Minibinder variants against the bacterial IS66 Orf2 like protein

Target, IS66 Orf2 like protein: MLRMPATKVYLAPGVTDMRAGIDRLSMTVQGHLALDPFSGHLFVFCNRKRDALKVLYWDRNGFCLWHKRLEKHRFCWPEHAAEVMNITAQQLGWLLDGLTISPRGAHPNLVYKSLI

Starting minibinder: SLRREARIKRQALRLLYKAVRKAKKGKIDEKAIKEAKALAKKDPAVRAAYKKVVKLVKAAGGSAKKMKKYEKEAMKTLKKLFRVIRDLMREIAQ

A model of the two together, with the target as the first chain:
């Protein structure tokens, strides 16, 4: 997993169809989330079953799309977030391992409109 | 400059995407359309996308059912603008 200083991690609210590719997910970031898909930040999406997760990010000259599917169990995805969540790199690590994340470092809604 | 062009196009794409999303729910987002029109005056690629998307949104007339018929064409238009933005961002990165 790519980790860089000052890189932020955002969880998209709700359910994402895992058939969505780079074009659709990047347009979702820019349109629906009102964030910058070219920022180099990580944008995380999870499906309804919570057995599949995608991480989208811009890396210098292209988009990268990282996909993990659990063979058993589900990701502990924050179900009730109405808006995008900013989480720490540590919390992303826990999420990817199938663990519960803590909201301690999360910055739920207060900043996102001004970033664009 | 390339950075200014990219910023204008990215903002316009966000507004047009929002307008399409609202139209799919049976609403016409007149504020987003007005803001996108202002950006269309500054950028030919934005103008082309604006004209096509807004024509479809207005043809749907606030009907979510009609807008679902137009969604594929609207999204195709937005994907073209997005590809222009990707090319600009790649050029800026060099």
């Amino acid at each position: 997993m790519l980790r860089m200083p000052a890189t932020k991690v955002y969880l998209a609210p709700g359910v994402t169809d895992m058939r969505a590719g780079i074009d659709r997910l990047s347009m979702t970031v820019q349109g629906h989330l009102a964030l910058d898909p070219f920022s180099g930040h990580l944008f995380v999406f999870c499906n309804r079953k919570r057995d599949a997760l995608k991480v989208l990010y811009w890396d210098r000259n292209g988009f990268c799309l990282w996909h993990k599917r659990l063979e058993k169990h589900r990701f502990c995805w924050p179900e009730h977030a109405a808006e995008v969540m900013n989480i720490t790199a540590q919390q992303l690590g826990w999420l990817l391992d199938g663990l519960t994340i803590s909201p301690r470092g999360a910055h739920p809604n207060l900043v996102y409109k001004s970033l664009i | 400059s390339l950075r200014r062009e990219a910023r204008i196009k990215r903002q316009a794409l966000r507004l047009l995407y929002k307008a399409v999303r609202k139209a799919k729910k049976g609403k016409i987002d007149e504020k987003a359309i007005k803001e996108a029109k202002a950006l269309a005056k500054k950028d030919p690629a934005v103008r082309a996308a604006y004209k096509k998307v807004v024509k479809l949104v207005k043809a749907a007339g606030g009907s979510a059912k009609k807008m679902k018929k137009y969604e594929k064409e609207a999204m195709k238009t937005l994907k073209k603008l997005f590809r222009v933005i990707r090319d600009l961002m790649r050029e800026i990165a060099q």

All structures and effects on binding were computed, not measured, and reflect how a structure prediction model judged the interface.

Trial 1 made Leu13→Phe in helix 1 of the binder, and the model rated the result far more likely to bind. The starting design could not be placed on the target with any certainty, whereas Phe13 lay against the target's helical residues Met27, Gln30 and Gly31. Glycine has no side chain, so it probably left a shallow surface that a flat ring could cover. This variant became the working design.

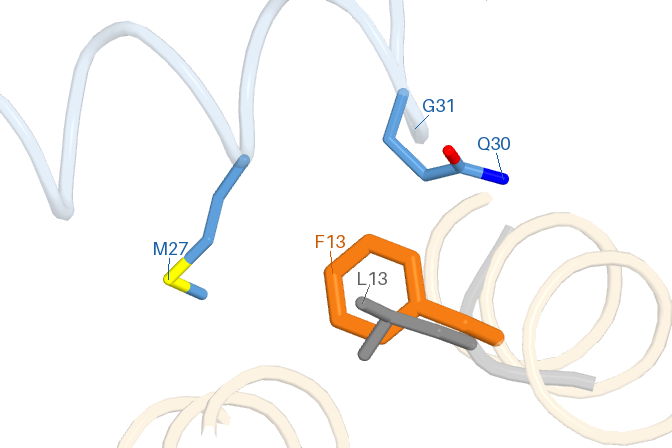
Leu13→Phe, with the old side chain in gray, the new one in orange, and target Met27, Gln30 and Gly31 in blue. In every panel, a dashed line is a polar contact in that particular model; the text goes by what most predictions agree on, which may be fewer bonds.

In trial 2, Ala93→Gly in binder helix 4 left the predicted chance of binding about the same. Ala93 had rested on Asn61 in a target loop, while glycine only grazed target Arg60, and binder Arg86 gained contact with target Phe38. The alanine methyl group seemed to matter little, and the mutation was not kept.

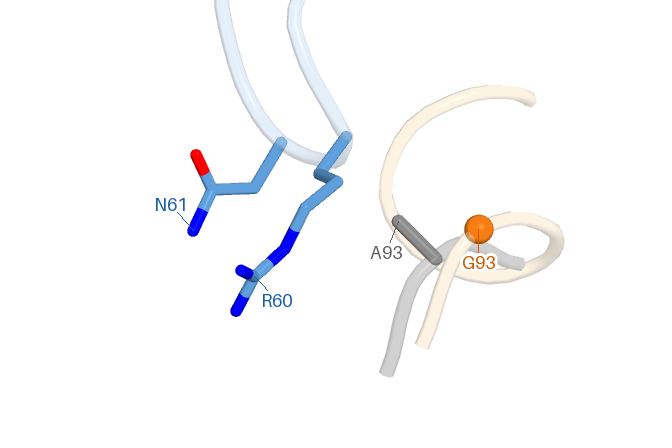
Ala93→Gly beside target Arg60 and Asn61.

Trial 3, Phe13→His, made binding less likely by the model. Histidine still met target Met27 and Gln30 but no longer covered Gly31, although binder Phe82 picked up target Pro37. A smaller, more polar ring was probably a poorer match for this patch, and Phe13 stayed.

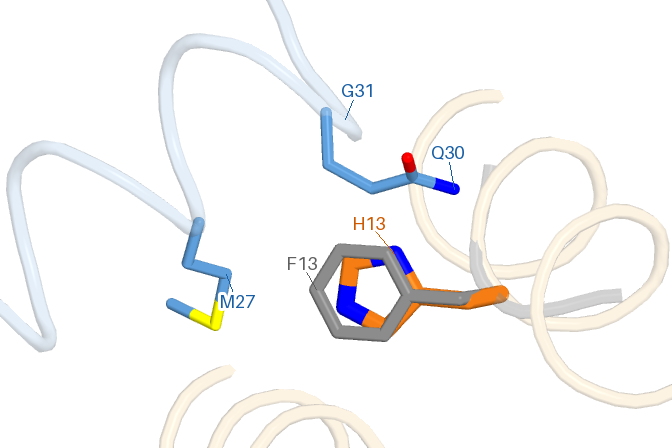
Phe13→His with target Met27, Gln30 and Gly31.

Trial 4 tested Phe82→Tyr in helix 4, which lowered the modelled likelihood of binding. Phe82 had sat among target Ser26, Met27, Gln30 and Phe38. Tyrosine added a hydrogen bond to Ser26 but lost Gln30, and binder Arg10 lost its backbone hydrogen bond to that same glutamine. Accommodating the hydroxyl may have cost more than the new bond returned. Phe82 was retained.

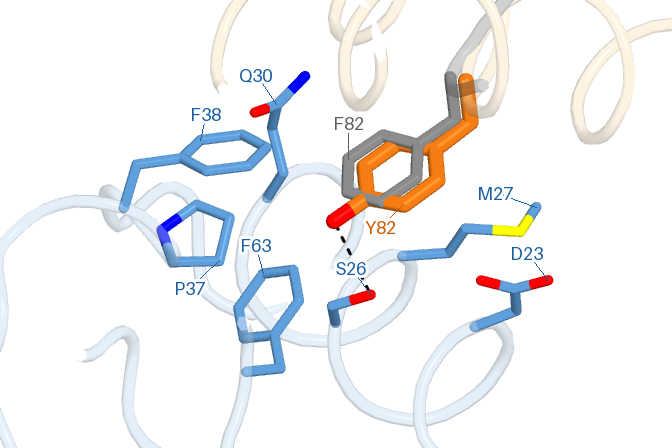
Phe82→Tyr among target residues including Ser26, Met27, Gln30 and Phe38.

With Phe13→Ser in trial 5, the design was predicted to be far less likely to bind. A hydrogen bond to target Gln30 replaced the ring's packing across Met27, Gln30 and Gly31, and the binder shifted. Its Arg10 left Gln30 for the backbone of target Phe38, its Tyr17 moved from target His32 to Gln30, and its Arg14 met target Leu35. This suggested that the ring had helped to position helix 1. Serine was dropped.

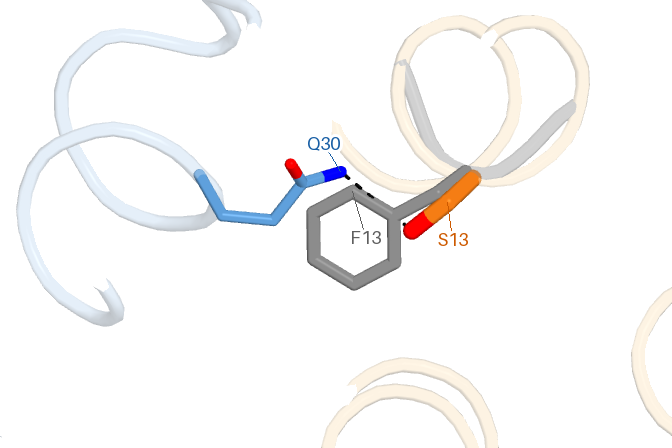
Phe13→Ser near target Gln30, with the old binder overlaid on the new pose.

Trial 6 tried Phe13→Met, and the computed likelihood of binding fell sharply. Methionine reached target Met27 and Gln30 but not Gly31. Binder Arg10 and Phe82 also stopped packing against Gln30, and binder Tyr17 came away from target His32. Hydrophobicity alone was apparently not enough, perhaps because a flexible chain lacks the broad, rigid face of a ring. The working design was unchanged.

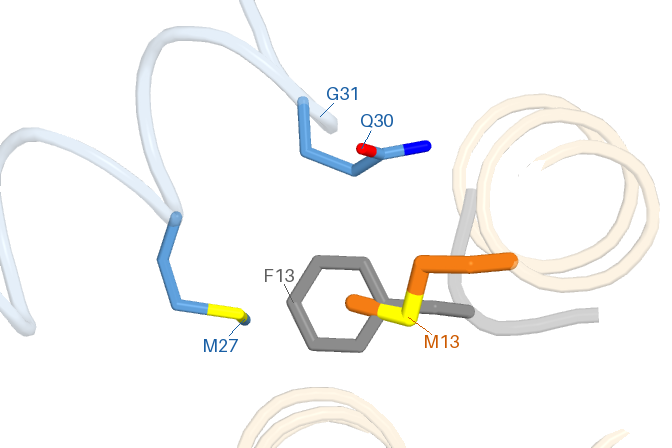
Phe13→Met with target Met27, Gln30 and Gly31.

Phe13→Glu, in trial 7, gave a design the model considered less likely to bind, and it was set aside. Glutamate only brushed target Met27, Gln30 and Gly31, where the ring had packed, and a charged group is generally costly to bury. The contacts did not explain why the setback was milder than with methionine.

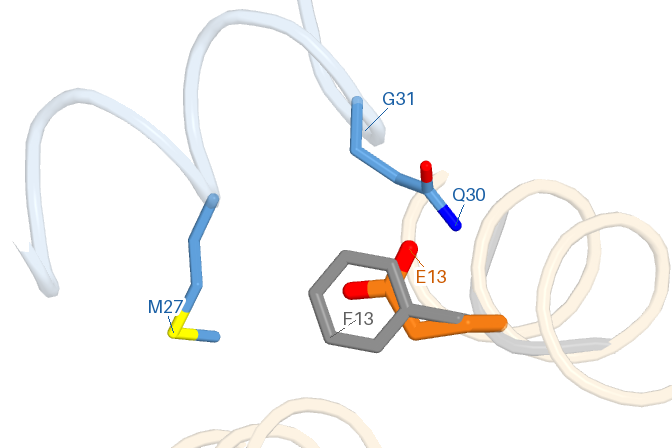
Phe13→Glu with target Met27, Gln30 and Gly31.

Trial 8 introduced Phe13→Thr, making predicted binding much less likely. Threonine kept target Gln30 but lost Met27 and Gly31. As with serine, binder Arg10 let go of Gln30, binder Tyr17 traded target His32 for Gln30, and binder Arg14 gained target Leu35. The short side chain presumably could not span the patch, so Phe13 remained.

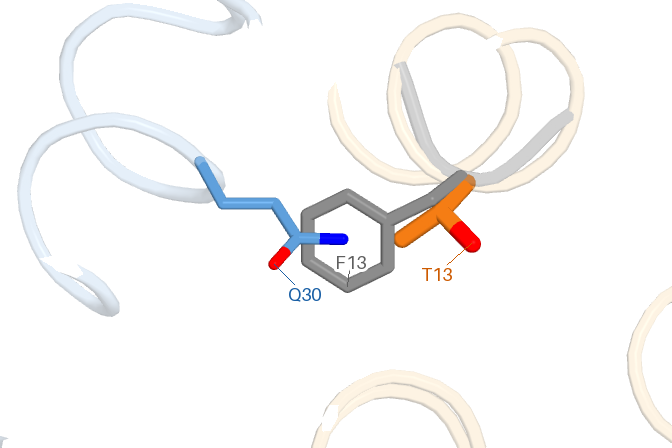
Phe13→Thr near target Gln30, with the old binder overlaid on the new pose.

In trial 9, Arg10→Glu in helix 1 was about as likely to bind as the working design, by the model. Arginine had formed a salt bridge with target Asp36, made a backbone hydrogen bond to Gln30, and leaned on Gln30 and Phe38. Glutamate kept only the Gln30 packing and put a negative charge near Asp36, while binder Phe82 gained target Pro37. Tolerance of this charge reversal implied that the salt bridge was dispensable. Arg10 was left in place.

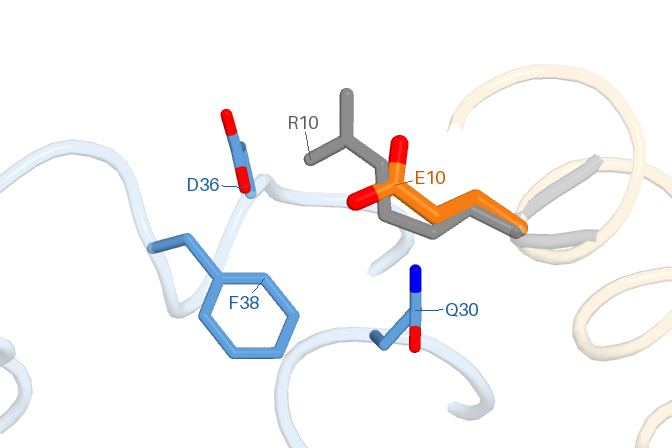
Arg10→Glu with target Gln30, Asp36 and Phe38.

Trial 10 made Tyr17→Leu in helix 1, and the model found binding far less likely. Tyrosine had covered target Gly31 and His32, but leucine reached only Gly31. The longer, aromatic side chain probably suited the histidine ring better, and it was retained.

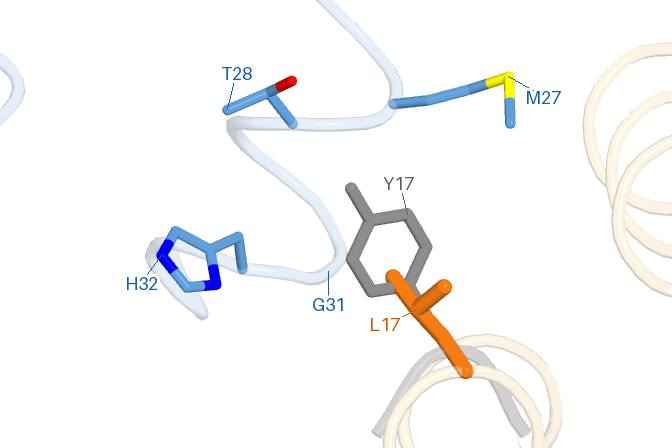
Tyr17→Leu with target Met27, Thr28, Gly31 and His32.

Trial 11, Met89→Phe in helix 4, made the design more likely to bind in the prediction. Both side chains lay against target Phe38 and Trp58, but the surroundings changed. Binder Phe82 gained target Pro37 and Phe63, and binder Arg86 gained Phe38, while binder Arg10 lost its backbone hydrogen bond to target Gln30. A rigid ring may have seated the helix better on this aromatic surface. Phe89 joined Phe13 in the working design.

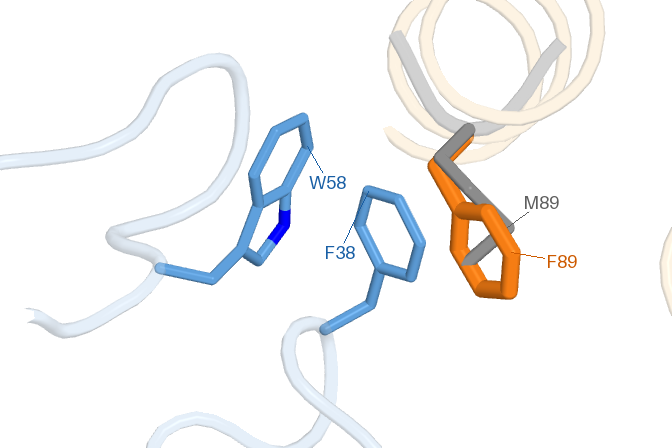
Met89→Phe beside target Phe38 and Trp58.

Trial 12 repeated Phe82→Tyr with Phe89 present, and modelled binding became far less likely. Tyrosine again formed a hydrogen bond to target Ser26 and kept Met27 and Phe38, but it gave up Pro37 and Phe63 as well as Gln30. The penalty may have been larger than in trial 4 because the site was now more enclosed, leaving less room for a hydroxyl. Phe82 stayed.

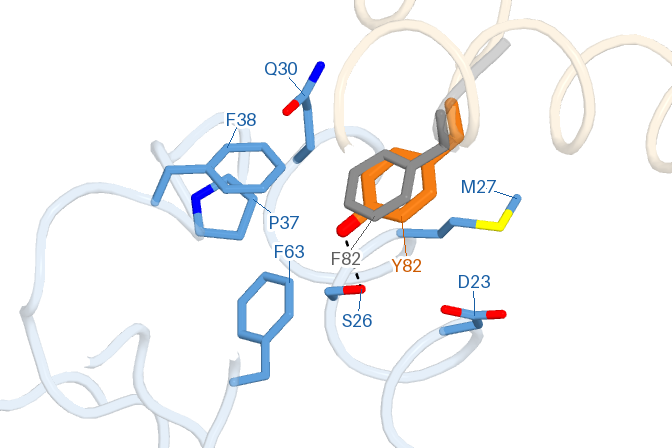
Phe82→Tyr among target residues including Ser26, Gln30, Pro37, Phe38 and Phe63.

After Tyr17→Arg in trial 13, the model judged the design much less likely to bind. Arginine exchanged the packing on target Gly31 and His32 for a hydrogen bond to the backbone of target Met27. Binder Arg21 also lost its hold on His32, and binder Phe82 lost target Phe63. The polar bond seemed a poor substitute for the ring, and the mutation was discarded.

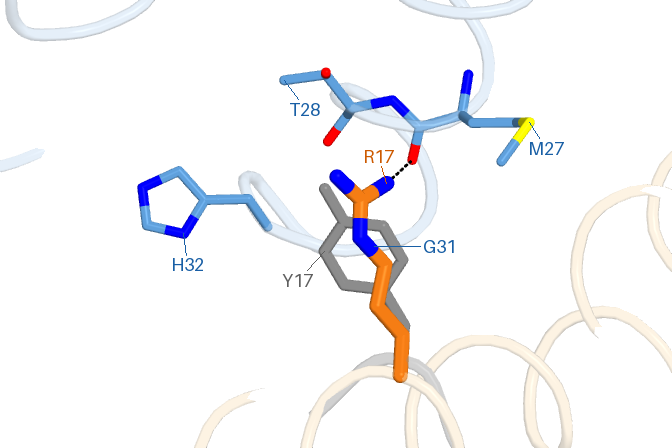
Tyr17→Arg with target Met27, Thr28, Gly31 and His32.

Trial 14 tested Arg83→Ser in helix 4, with no clear change in the predicted likelihood of binding. Arginine had only skimmed target Asp23, and serine made no lasting contact, consistent with a position at the edge of the interface. The working design kept Arg83.

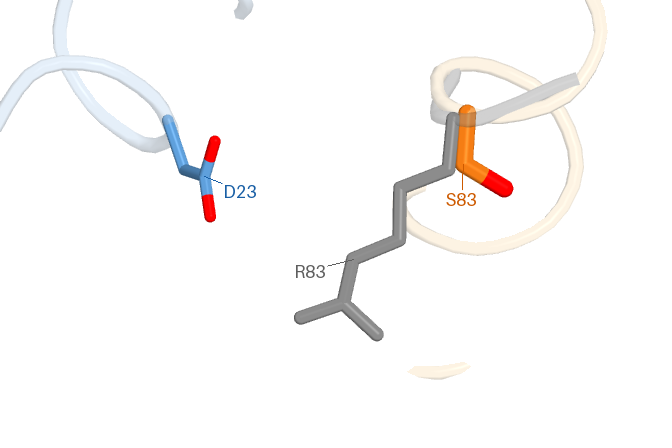
Arg83→Ser near target Asp23.

In trial 15, Arg10→Gln raised the computed likelihood of binding. Arginine had lain along target Gln30, Asp36 and Phe38, with a hydrogen bond to Gln30 and a salt bridge to Asp36. Glutamine packed only against Gln30 but formed hydrogen bonds to both Gln30 and Asp36. The shorter, neutral amide may have fitted between them more easily, and unlike glutamate it could donate a hydrogen bond to the aspartate. Gln10 was carried forward.

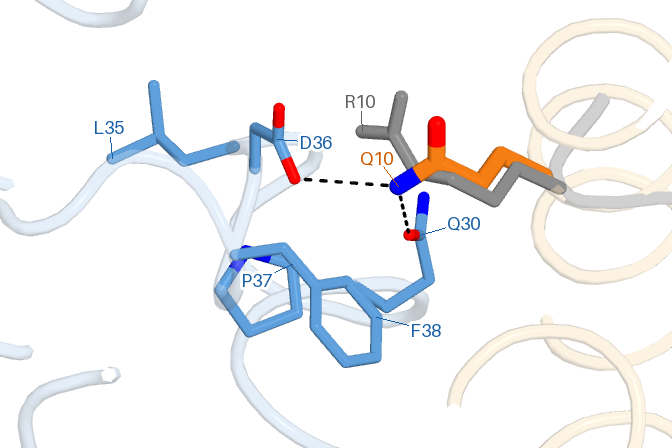
Arg10→Gln with target Gln30, Leu35, Asp36, Pro37 and Phe38.

Trial 16 made Arg21→Gly in helix 1, and binding was about equally likely by the model. Arginine had rested on target His32 and formed a hydrogen bond with it, whereas glycine had no persistent partner. Those contacts apparently added little, as is common for exposed polar pairs that compete with water. The mutation was not adopted.

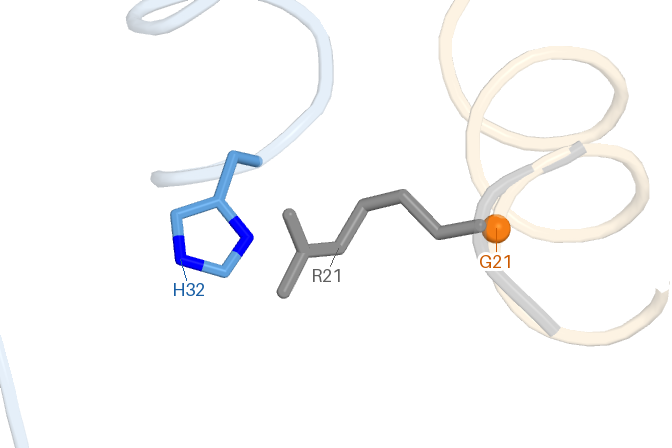
Arg21→Gly near target His32.

Phe13→Trp, in trial 17, left the modelled chance of binding essentially level. Like phenylalanine, tryptophan covered target Met27, Gln30 and Gly31, supporting the idea that this patch suited a large aromatic face. Binder Arg86 gained a salt bridge to target Asp23, while binder Arg14 lost target Ala34, and binder Tyr17 and Arg21 stopped packing against target His32. These changes may have offset one another, or contact with His32 may have been only part of Tyr17's value. Phe13 was kept.

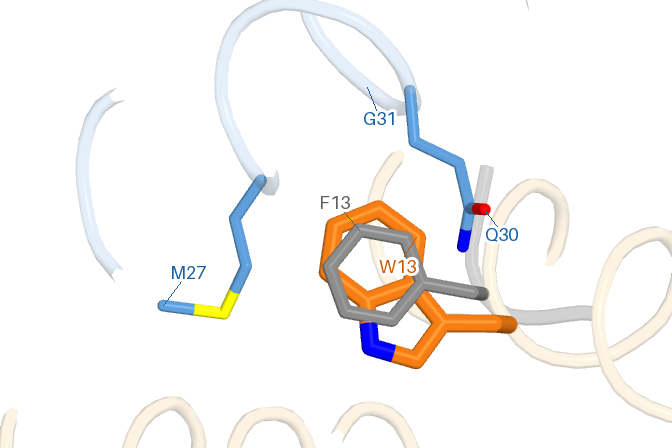
Phe13→Trp with target Met27, Gln30 and Gly31.

Trial 18 tried Arg90→Trp in helix 4, which the model rated about as likely to bind as the working design. Arginine had made glancing contact with target Trp58 and Asn61, and tryptophan settled against Asn61. Extra bulk on this polar loop residue seemed to offer little, so Arg90 stayed.

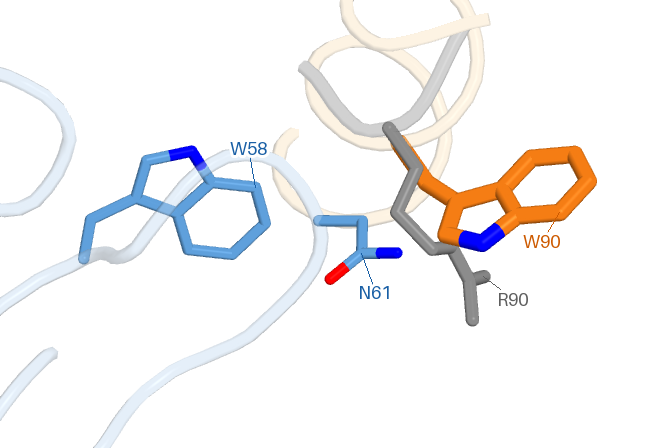
Arg90→Trp beside target Trp58 and Asn61.

The best design overall carried Arg10→Gln/Leu13→Phe/Met89→Phe. It had a confidently predicted interface and, by the model, was far more likely to bind than the start.

Final sequence: SLRREARIKQQAFRLLYKAVRKAKKGKIDEKAIKEAKALAKKDPAVRAAYKKVVKLVKAAGGSAKKMKKYEKEAMKTLKKLFRVIRDLFREIAQ

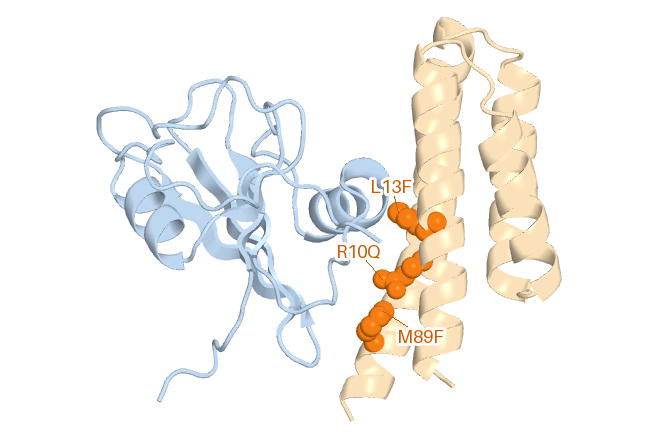
The final complex, with the target in pale blue, the binder in pale orange, and side chains that differ from the start as orange spheres.

The predictions favored aromatic side chains on binder helices 1 and 4. Position 13 needed a large ring, Phe or Trp, over target Met27, Gln30 and Gly31, and position 17 did best with Tyr beside target Gly31 and His32. Phe was preferred at 82, between the target's helix and its Pro37, Phe38 and Phe63, and at 89, against target Phe38 and Trp58. Position 10 did best with Gln, whose amide linked target Gln30 and Asp36. Salt bridges from binder Arg7 to target Asp36 and from binder Lys79 to target Asp23 were also present, but their worth was not tested.

The predictions disfavored small, aliphatic, acidic or histidine side chains at binder position 13, Leu or Arg at 17, and Tyr at 82. At all three positions, a new hydrogen bond failed to make up for lost ring packing. The mutations tried at 21, 83, 90 and 93 made little predicted difference.